Designing a minibinder for a Clostridium butyricum PqqD family chaperone

The target is the lasso peptide biosynthesis PqqD family chaperone of Clostridium butyricum.

Target sequence: MNNKKTKINLTLDCEVIRNLEIDDTNIDGETVMMDIENGEYYALNEVGTRVWELTKEKITINNIISILLNEYDVNADQCRESILNFIERLYYDDLIKIA

Starting binder: RRKRREARELMSEYAKALLAQFDPKASKDEKVIEKAEKILEEAKEFIRNNPDMDPKDLVKEVLKYIYELVRLLFGEDDDDDFSSIRKLTITPEQ

Structure prediction before any mutation:
């Protein structure tokens, strides 16, 4: 990704959807992707993979967090901080879009 | 039918281009070079042996070989954050 993207302030009300043009596969609960134009390889851990699955269709960040809090033994503040940061990184790499 | 065949050929070339990003000989370890060359050959053979596979499925299968190559050439990811993304820039050798 080049740094021409607009800086973004993510809120829990933001709706997101993954970039559906990305070729990906699942290996042992992790997601692997490659962007040949930029020579970039990406791998998501198991929780990141779950977020990738949830964003196949438009969804709010708050709903993502709610689902993860029900599925994982994680502190709510930790989950919120991790997920906001994770989605921001996906946005700057063009892997997710803010609707 | 002709357009579908042309699309499959284009996606087969795309899968090969993904593999071409990797240069096993950039490693200085002969065992690593040998293993990486074997993985690359297996991936290329997979492409040759599946000419009728759906192009998106072909790319997904090739990504599995790429995953093995990354672990071999760049090591394991040791990030233990709750949600994480590993990003690597893969540059073909000139």
């Amino acid at each position: 990704m080049n740094n021409k993207k607009t800086k973004i302030n993510l809120t829990l009300d933001c709706e997101v959807i993954r970039n559906l043009e990305i070729d990906d596969t699942n290996i042992d609960g992790e997601t692997v992707m490659m962007d040949i134009e930029n020579g970039e390889y990406y791998a998501l851990n198991e929780v990141g993979t779950r977020v990738w699955e949830l964003t196949k269709e438009k969804i709010t960040i708050n709903n993502i967090i709610s689902i993860l809090l029900n599925e994982y033994d994680v502190n709510a503040d930790q989950c919120r901080e991790s997920i906001l940061n994770f989605i921001e990184r996906l946005y700057y790499d063009d892997l997710i879009k803010i609707a | 039918r002709r357009k579908r065949r042309e699309a499959r050929e284009l996606m087969s070339e795309y899968a090969k281009a993904l593999l071409a990003q990797f240069d096993p000989k950039a490693s200085k370890d002969e065992k690593v070079i040998e293993k990486a060359e074997k993985i690359l050959e297996e991936a290329k053979e997979f492409i040759r042996n599946n000419p009728d596979m759906d192009p998106k499925d072909l790319v997904k299968e090739v990504l599995k070989y790429i995953y093995e190559l990354v672990r071999l050439l760049f090591g394991e990811d040791d990030d233990d954050d709750f949600s994480s993304i590993r990003k690597l820039t893969i540059t073909p050798e000139q």

All structures and binding changes here are computed predictions, not measurements.

Problem 1. What do A17Q, L18M and S83T do to the starting binder?

Solution. It ranks about the same, so the start remains the working design. Binder Thr83 keeps serine's hydroxyl and hydrogen bonds to target Ser82, while binder Met18, like leucine, covers target Met34 and Ile36.

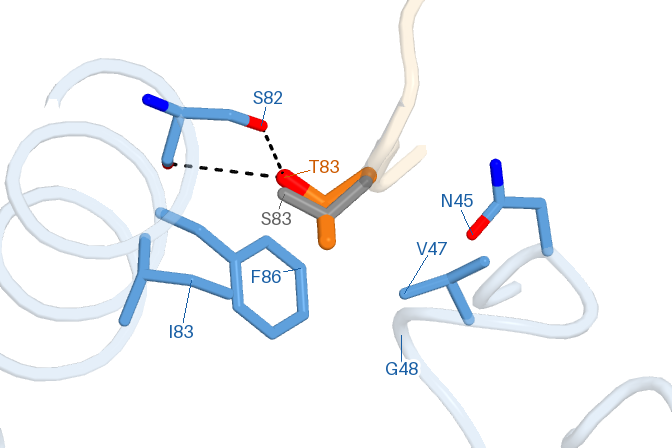
S83T, with the old side chain gray and the new orange, beside target Val47, Ser82 and Phe86 in blue. Here and below, any dashes link polar atoms that lie close in one sampled model; the description keeps to bonds found in a majority of the models.

Problem 2. How do L63Y, S83V and I90T fare?

Solution. They rank far worse. Binder Tyr63 loses target Asp23 and Asp24, binder Val83 drops the hydrogen bonds to target Ser82, and the more polar binder Thr90 leaves target Met34. Any of these could matter.

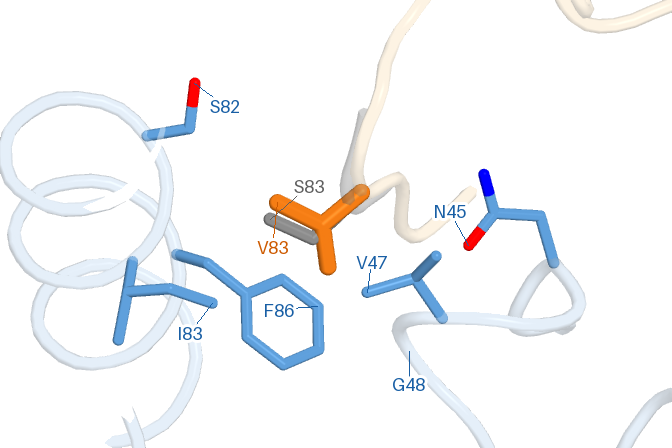
S83V near target Ser82, Ile83 and Phe86.

Problem 3. What about L63N, I66W and F82I?

Solution. These swaps are expected to reduce affinity sharply. Binder Asn63 only grazes the surface leucine covered, and binder Trp66 loses target Tyr41. Binder Ile82 loses target Tyr72 and Ser82, perhaps lacking phenylalanine's reach.

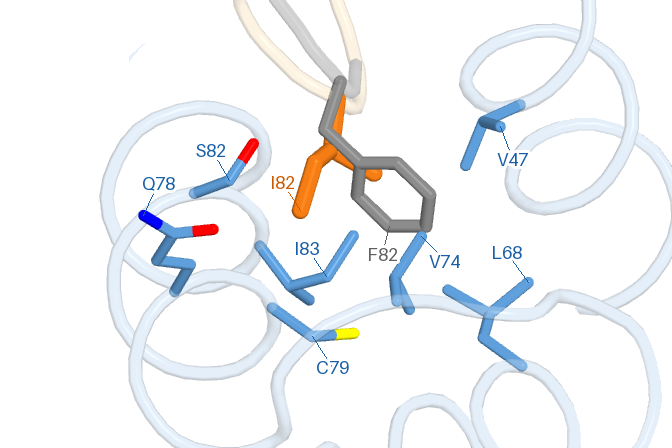
F82I among target Val47, Val74 and Cys79.

Problem 4. Where do K60L, F82Y and L88N rank?

Solution. Far worse. The original side chains met target Thr25, the Val47 pocket and Tyr41, respectively. The variant cannot be placed reliably, so its contacts offer no explanation.

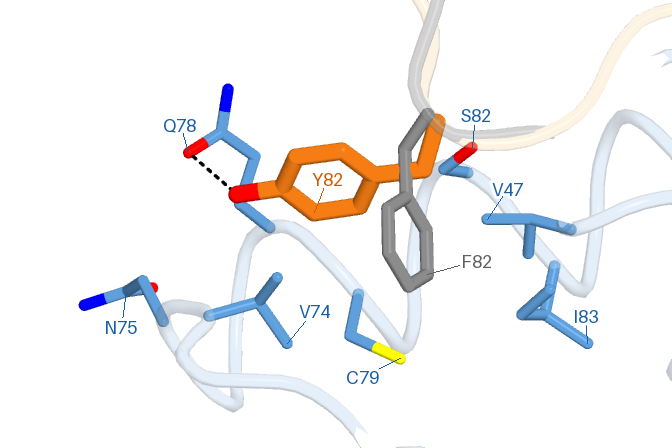
F82Y with target Val47, Val74 and Cys79.

Problem 5. What follows from Y67K, S83D and T89S?

Solution. Predicted affinity falls steeply, although binder Lys67 gains a salt bridge to target Glu30. Binder Asp83 loses the hydrogen bonds to target Ser82 and puts a charge against nonpolar target Val47 and Phe86, a plausible cost.

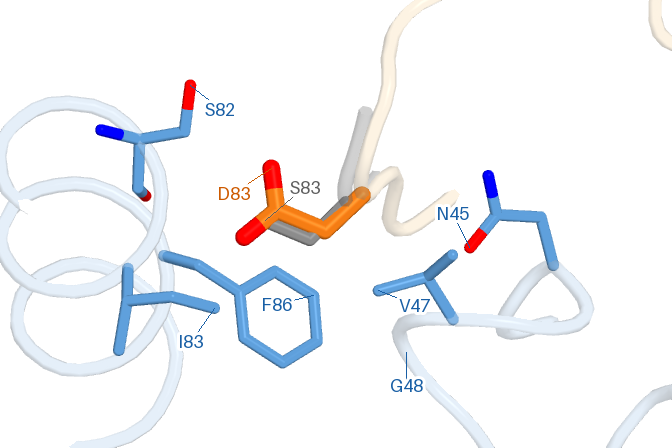
S83D beside target Val47, Ser82 and Phe86.

Problem 6. How does the binder's loop take D81N, F82Y and S83N?

Solution. The design ranks worse. Binder Asn81 and Tyr82 hold no lasting contact, and binder Ser84 loses hydrogen bonds to target Asn45, suggesting that the loop lifts away.

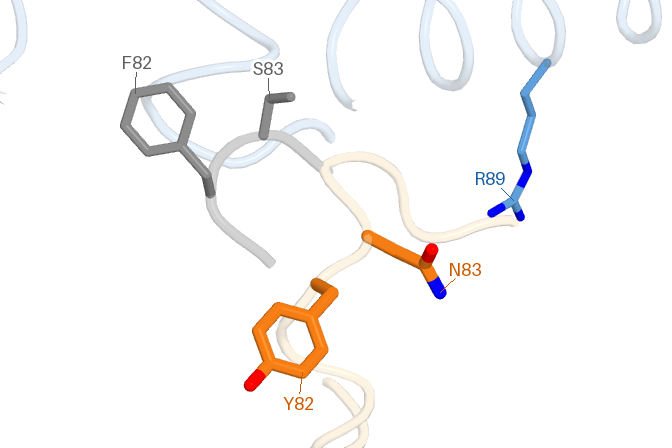
F82Y and S83N near target Arg89, with the old binder overlaid on the new pose.

Problem 7. What happens with Y14M, K64E and R86F?

Solution. This round is expected to reduce affinity. Binder Phe86 gains target Tyr41, but the first helix seems to shift: binder position 14 trades target Ile36 for Met34 and Gly39, and binder Leu18 loses its packing.

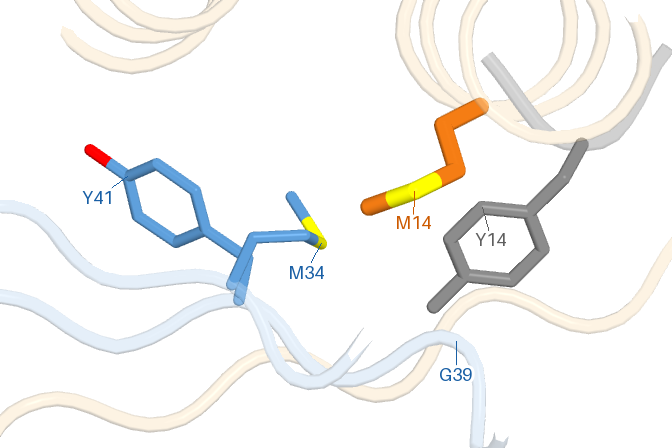
Y14M near target Met34 and Gly39, with the old binder overlaid on the new pose.

Problem 8. How do K56H, L88I and I90L compare?

Solution. They rank better and enter the working design. Binder His56 replaces a salt bridge to target Asp23 with a hydrogen bond and packing. Binder Ile88 and Leu90 stay hydrophobic and keep their backbone bonds to target Tyr41 and Gly39, while binder Leu63 gains target Met33. The fit may be closer, but no single swap can be credited.

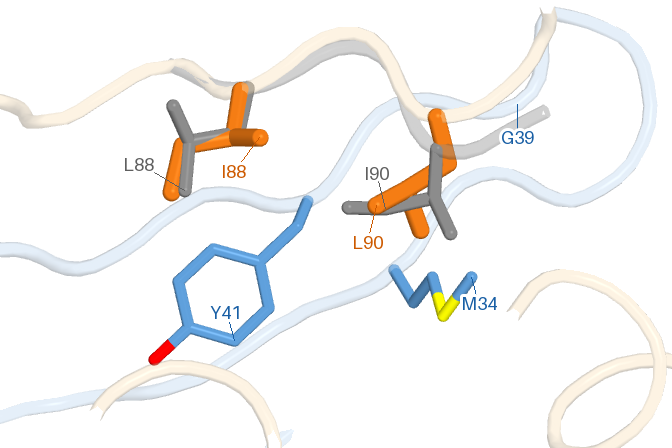
I90L and L88I beside target Met34, Gly39 and Tyr41.

Problem 9. What comes of adding P24A, Y67F and T91S?

Solution. The trio is expected to enhance affinity and is carried forward. Binder Phe67 needs no hydroxyl to stay on nonpolar target Ile27 and Val32, while binder Ala24 and Ser91 make little or no contact. Binder Leu10 and Met11 replace Ala17 and Leu18 on the target's Met34 and Ile36 patch, so helix repacking may contribute.

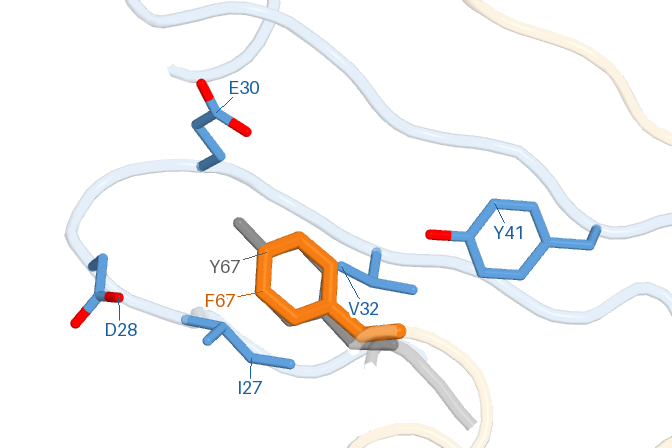
Y67F beside target Ile27 and Val32.

Problem 10. What do L10F, F82Y and L90F bring?

Solution. They rank far worse than the working design. Binder Phe10 spreads its contacts and Tyr82 stays in the pocket, but binder Phe90 loses target Tyr41, and binder Tyr14 its hydrogen bond to target Gly39. Burying the new hydroxyl may also cost something.

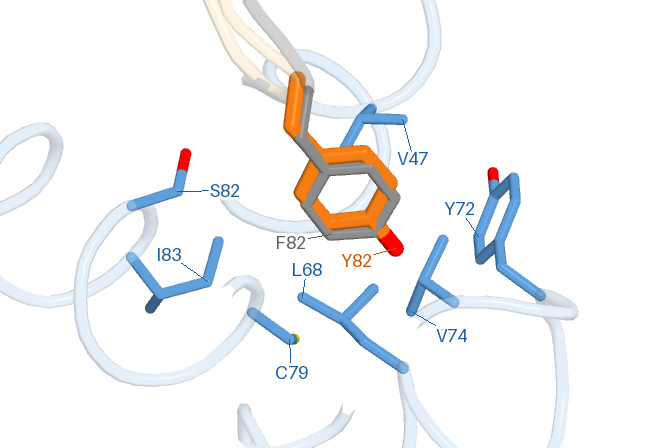
F82Y among target Val47, Tyr72 and Ile83.

Problem 11. And F67V, R86Y and S91D?

Solution. Expect reduced affinity. The swapped positions keep their contacts, leaving the cause unclear, though binder Lys87 and Leu90 lose packing against target Asp93 and Tyr41, respectively.

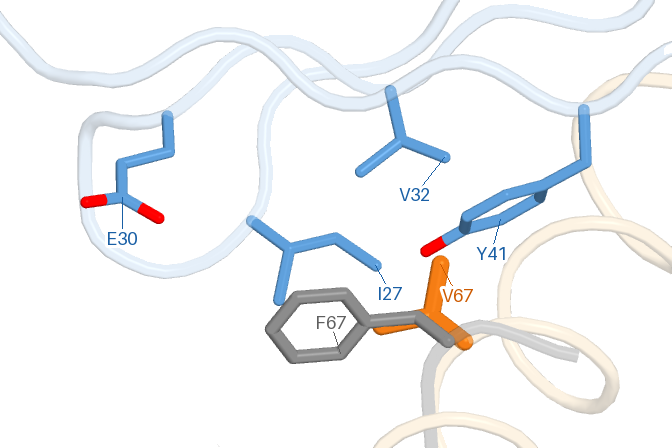
F67V near target Ile27, Val32 and Tyr41.

Problem 12. Where do K60R, V70A and S83G leave the design?

Solution. It ranks about level, and the swaps are not kept. Binder Arg60 forms a salt bridge with target Asp23, and binder Ala70 still reaches target Tyr41. Binder Gly83 gives up the hydrogen bonds to target Ser82, which seem dispensable or compensated.

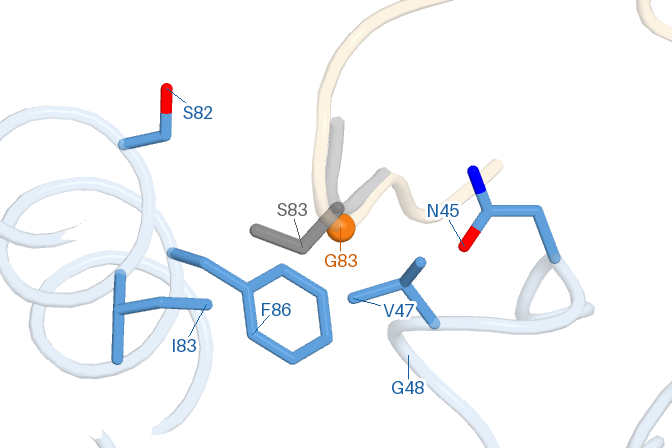
S83G near target Val47, Ser82 and Phe86.

Problem 13. What is the effect of F67L, V70L and F82R?

Solution. A large drop in affinity is predicted. Both binder leucines preserve the earlier packing, but binder Arg82 leaves the pocket lined by target Val47, Tyr72 and Val74, probably because a charge suits it poorly.

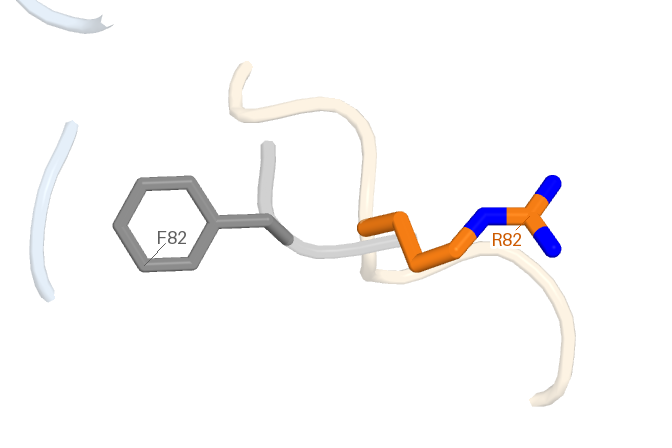
F82R, with the old binder overlaid on the new pose and no target residue near enough to draw.

Problem 14. How do L10R, Y14S and K28G rank?

Solution. They rank worse. Binder Arg10 still meets target Ile36, and binder position 28 stays off the interface. The likelier cause is the small binder Ser14, which loses tyrosine's packing and hydrogen bonds around target Ile36 and Gly39.

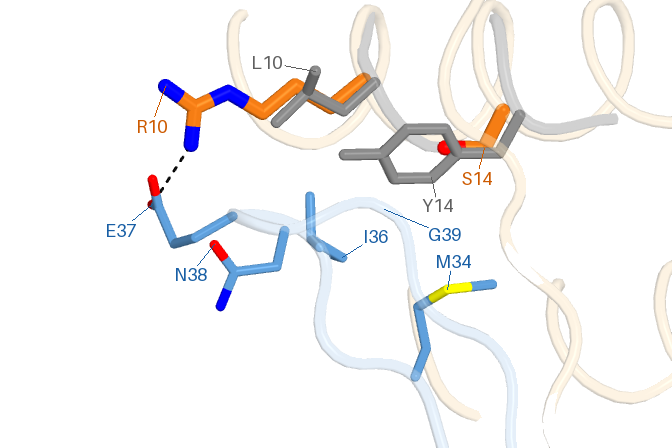
Y14S and L10R beside target Met34, Ile36 and Gly39.

Problem 15. What results from L63N, I85T and S91D?

Solution. This round ranks far worse. Binder Asn63 gains hydrogen bonds but loses target Met33, Met34 and Tyr41. Binder Thr85 only skims target Leu44 and Phe86, where isoleucine packed. The polar bonds apparently cannot repay the lost hydrophobic contact.

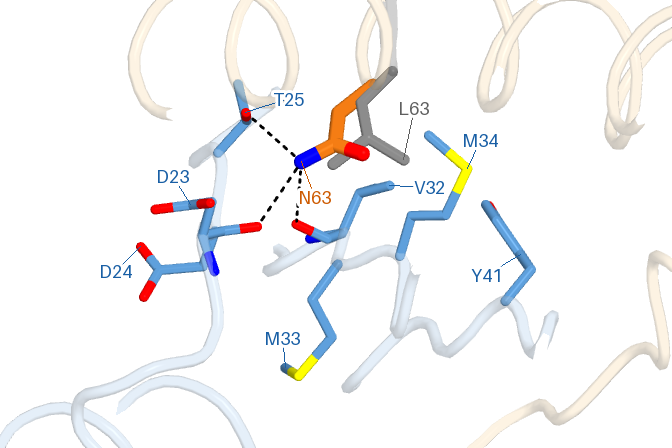
L63N among target Asp23, Thr25, Val32 and Met34.

Problem 16. How about F82M, S83M and T89Y?

Solution. Predicted affinity is little changed, and the working design stands. Binder Met82 retains most of phenylalanine's pocket contacts. Binder Met83 and Tyr89 lose hydrogen bonds but lie against target Ser82 and Glu40, respectively. Flexible, nonpolar methionine seems an adequate substitute in this loop.

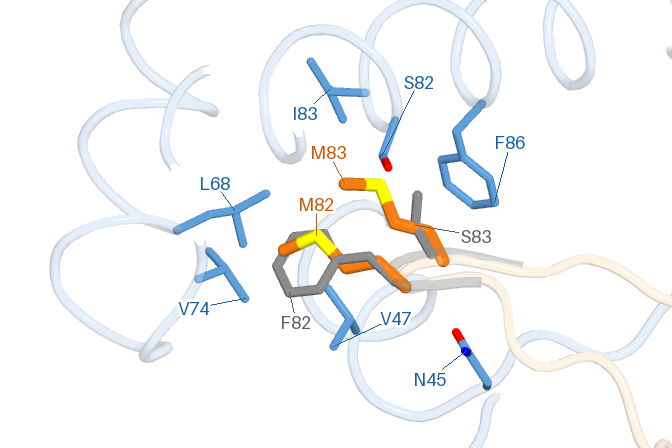
F82M and S83M among target Val47, Val74 and Phe86.

Problem 17. What do Y14L, V70L and K87W do?

Solution. They rank far worse, with no dependable binding arrangement to inspect. Tryptophan cannot reproduce binder Lys87's salt bridge to target Asp93, which is one possible reason.

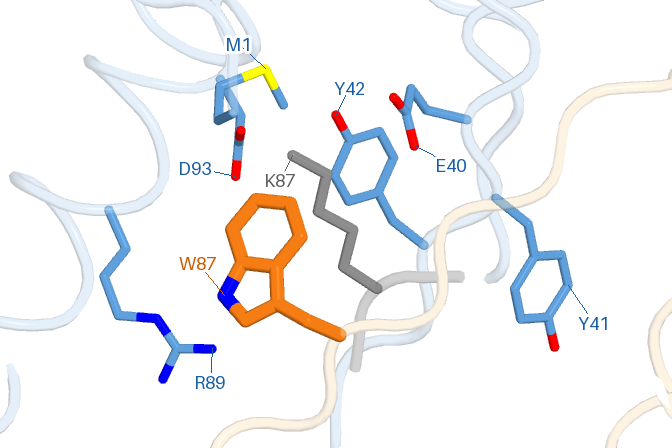
K87W near target Glu40, Tyr42 and Asp93, with the variant overlaid on the earlier pose.

Problem 18. How does the design respond to Y14H, V70R and K87A?

Solution. The swaps are expected to reduce affinity greatly. Binder His14 trades target Met34 and Ile36 for Tyr41, which binder Arg70 abandons. Binder Ala87 keeps target Tyr42 but loses the salt bridge. The losses may add up.

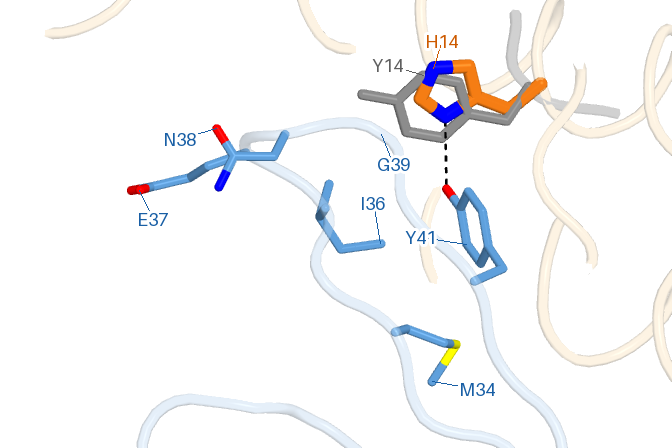
Y14H near target Ile36, Gly39 and Tyr41.

Problem 19. Where do S83E, K87S and T89L land?

Solution. They rank far worse, and the binder's position is too uncertain to read contacts. The replaced binder side chains made polar bonds to target Ser82, Asp93 and Glu40, respectively, and losing these together may be costly.

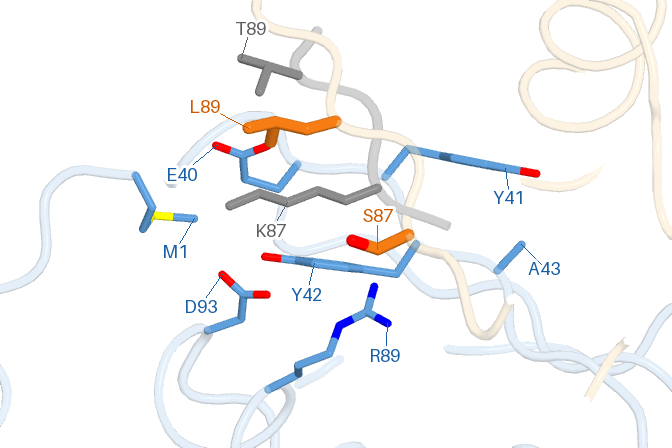
K87S and T89L near target Glu40, Tyr42 and Asp93, with the variant overlaid on the earlier pose.

The best design overall comes from round 9. It carries P24A, K56H, Y67F, L88I, I90L and T91S, ranks better than the start, and has a confidently predicted interface.

Final binder: RRKRREARELMSEYAKALLAQFDAKASKDEKVIEKAEKILEEAKEFIRNNPDMDPHDLVKEVLKYIFELVRLLFGEDDDDDFSSIRKITLSPEQ

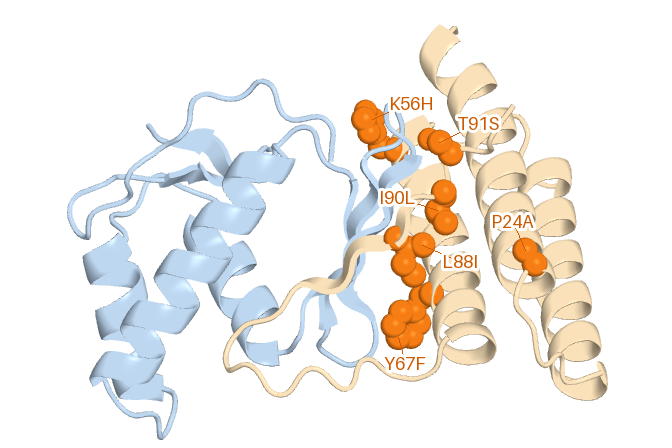
The final complex, with the target pale blue, the binder pale orange and side chains changed from the start as orange spheres.

The predictions favor a binder whose residues 84 to 90 pair, backbone to backbone, with target Asn45, Ala43, Tyr41 and Gly39. Along this stretch, they favor hydrophobic binder Ile85 against target Leu44 and Phe86, positive binder Lys87 opposite target Asp93, and aliphatic side chains at binder positions 88 and 90. The target's Val47 pocket suits phenylalanine or methionine at binder position 82, while neighboring position 83 accepts serine, threonine, glycine or methionine.

On the binder's helices, the favored set is Tyr14 hydrogen bonding to the backbone of target Ile36 and Gly39, Leu63 and Phe67 covering the nonpolar surface around target Val32, and His56 meeting target Asp23.

The predictions argue against replacing binder Tyr14, Leu63 or Lys87, putting tyrosine, isoleucine or arginine at position 82, or placing an acid at position 83. Because the swaps come in groups, each of these preferences is an inference.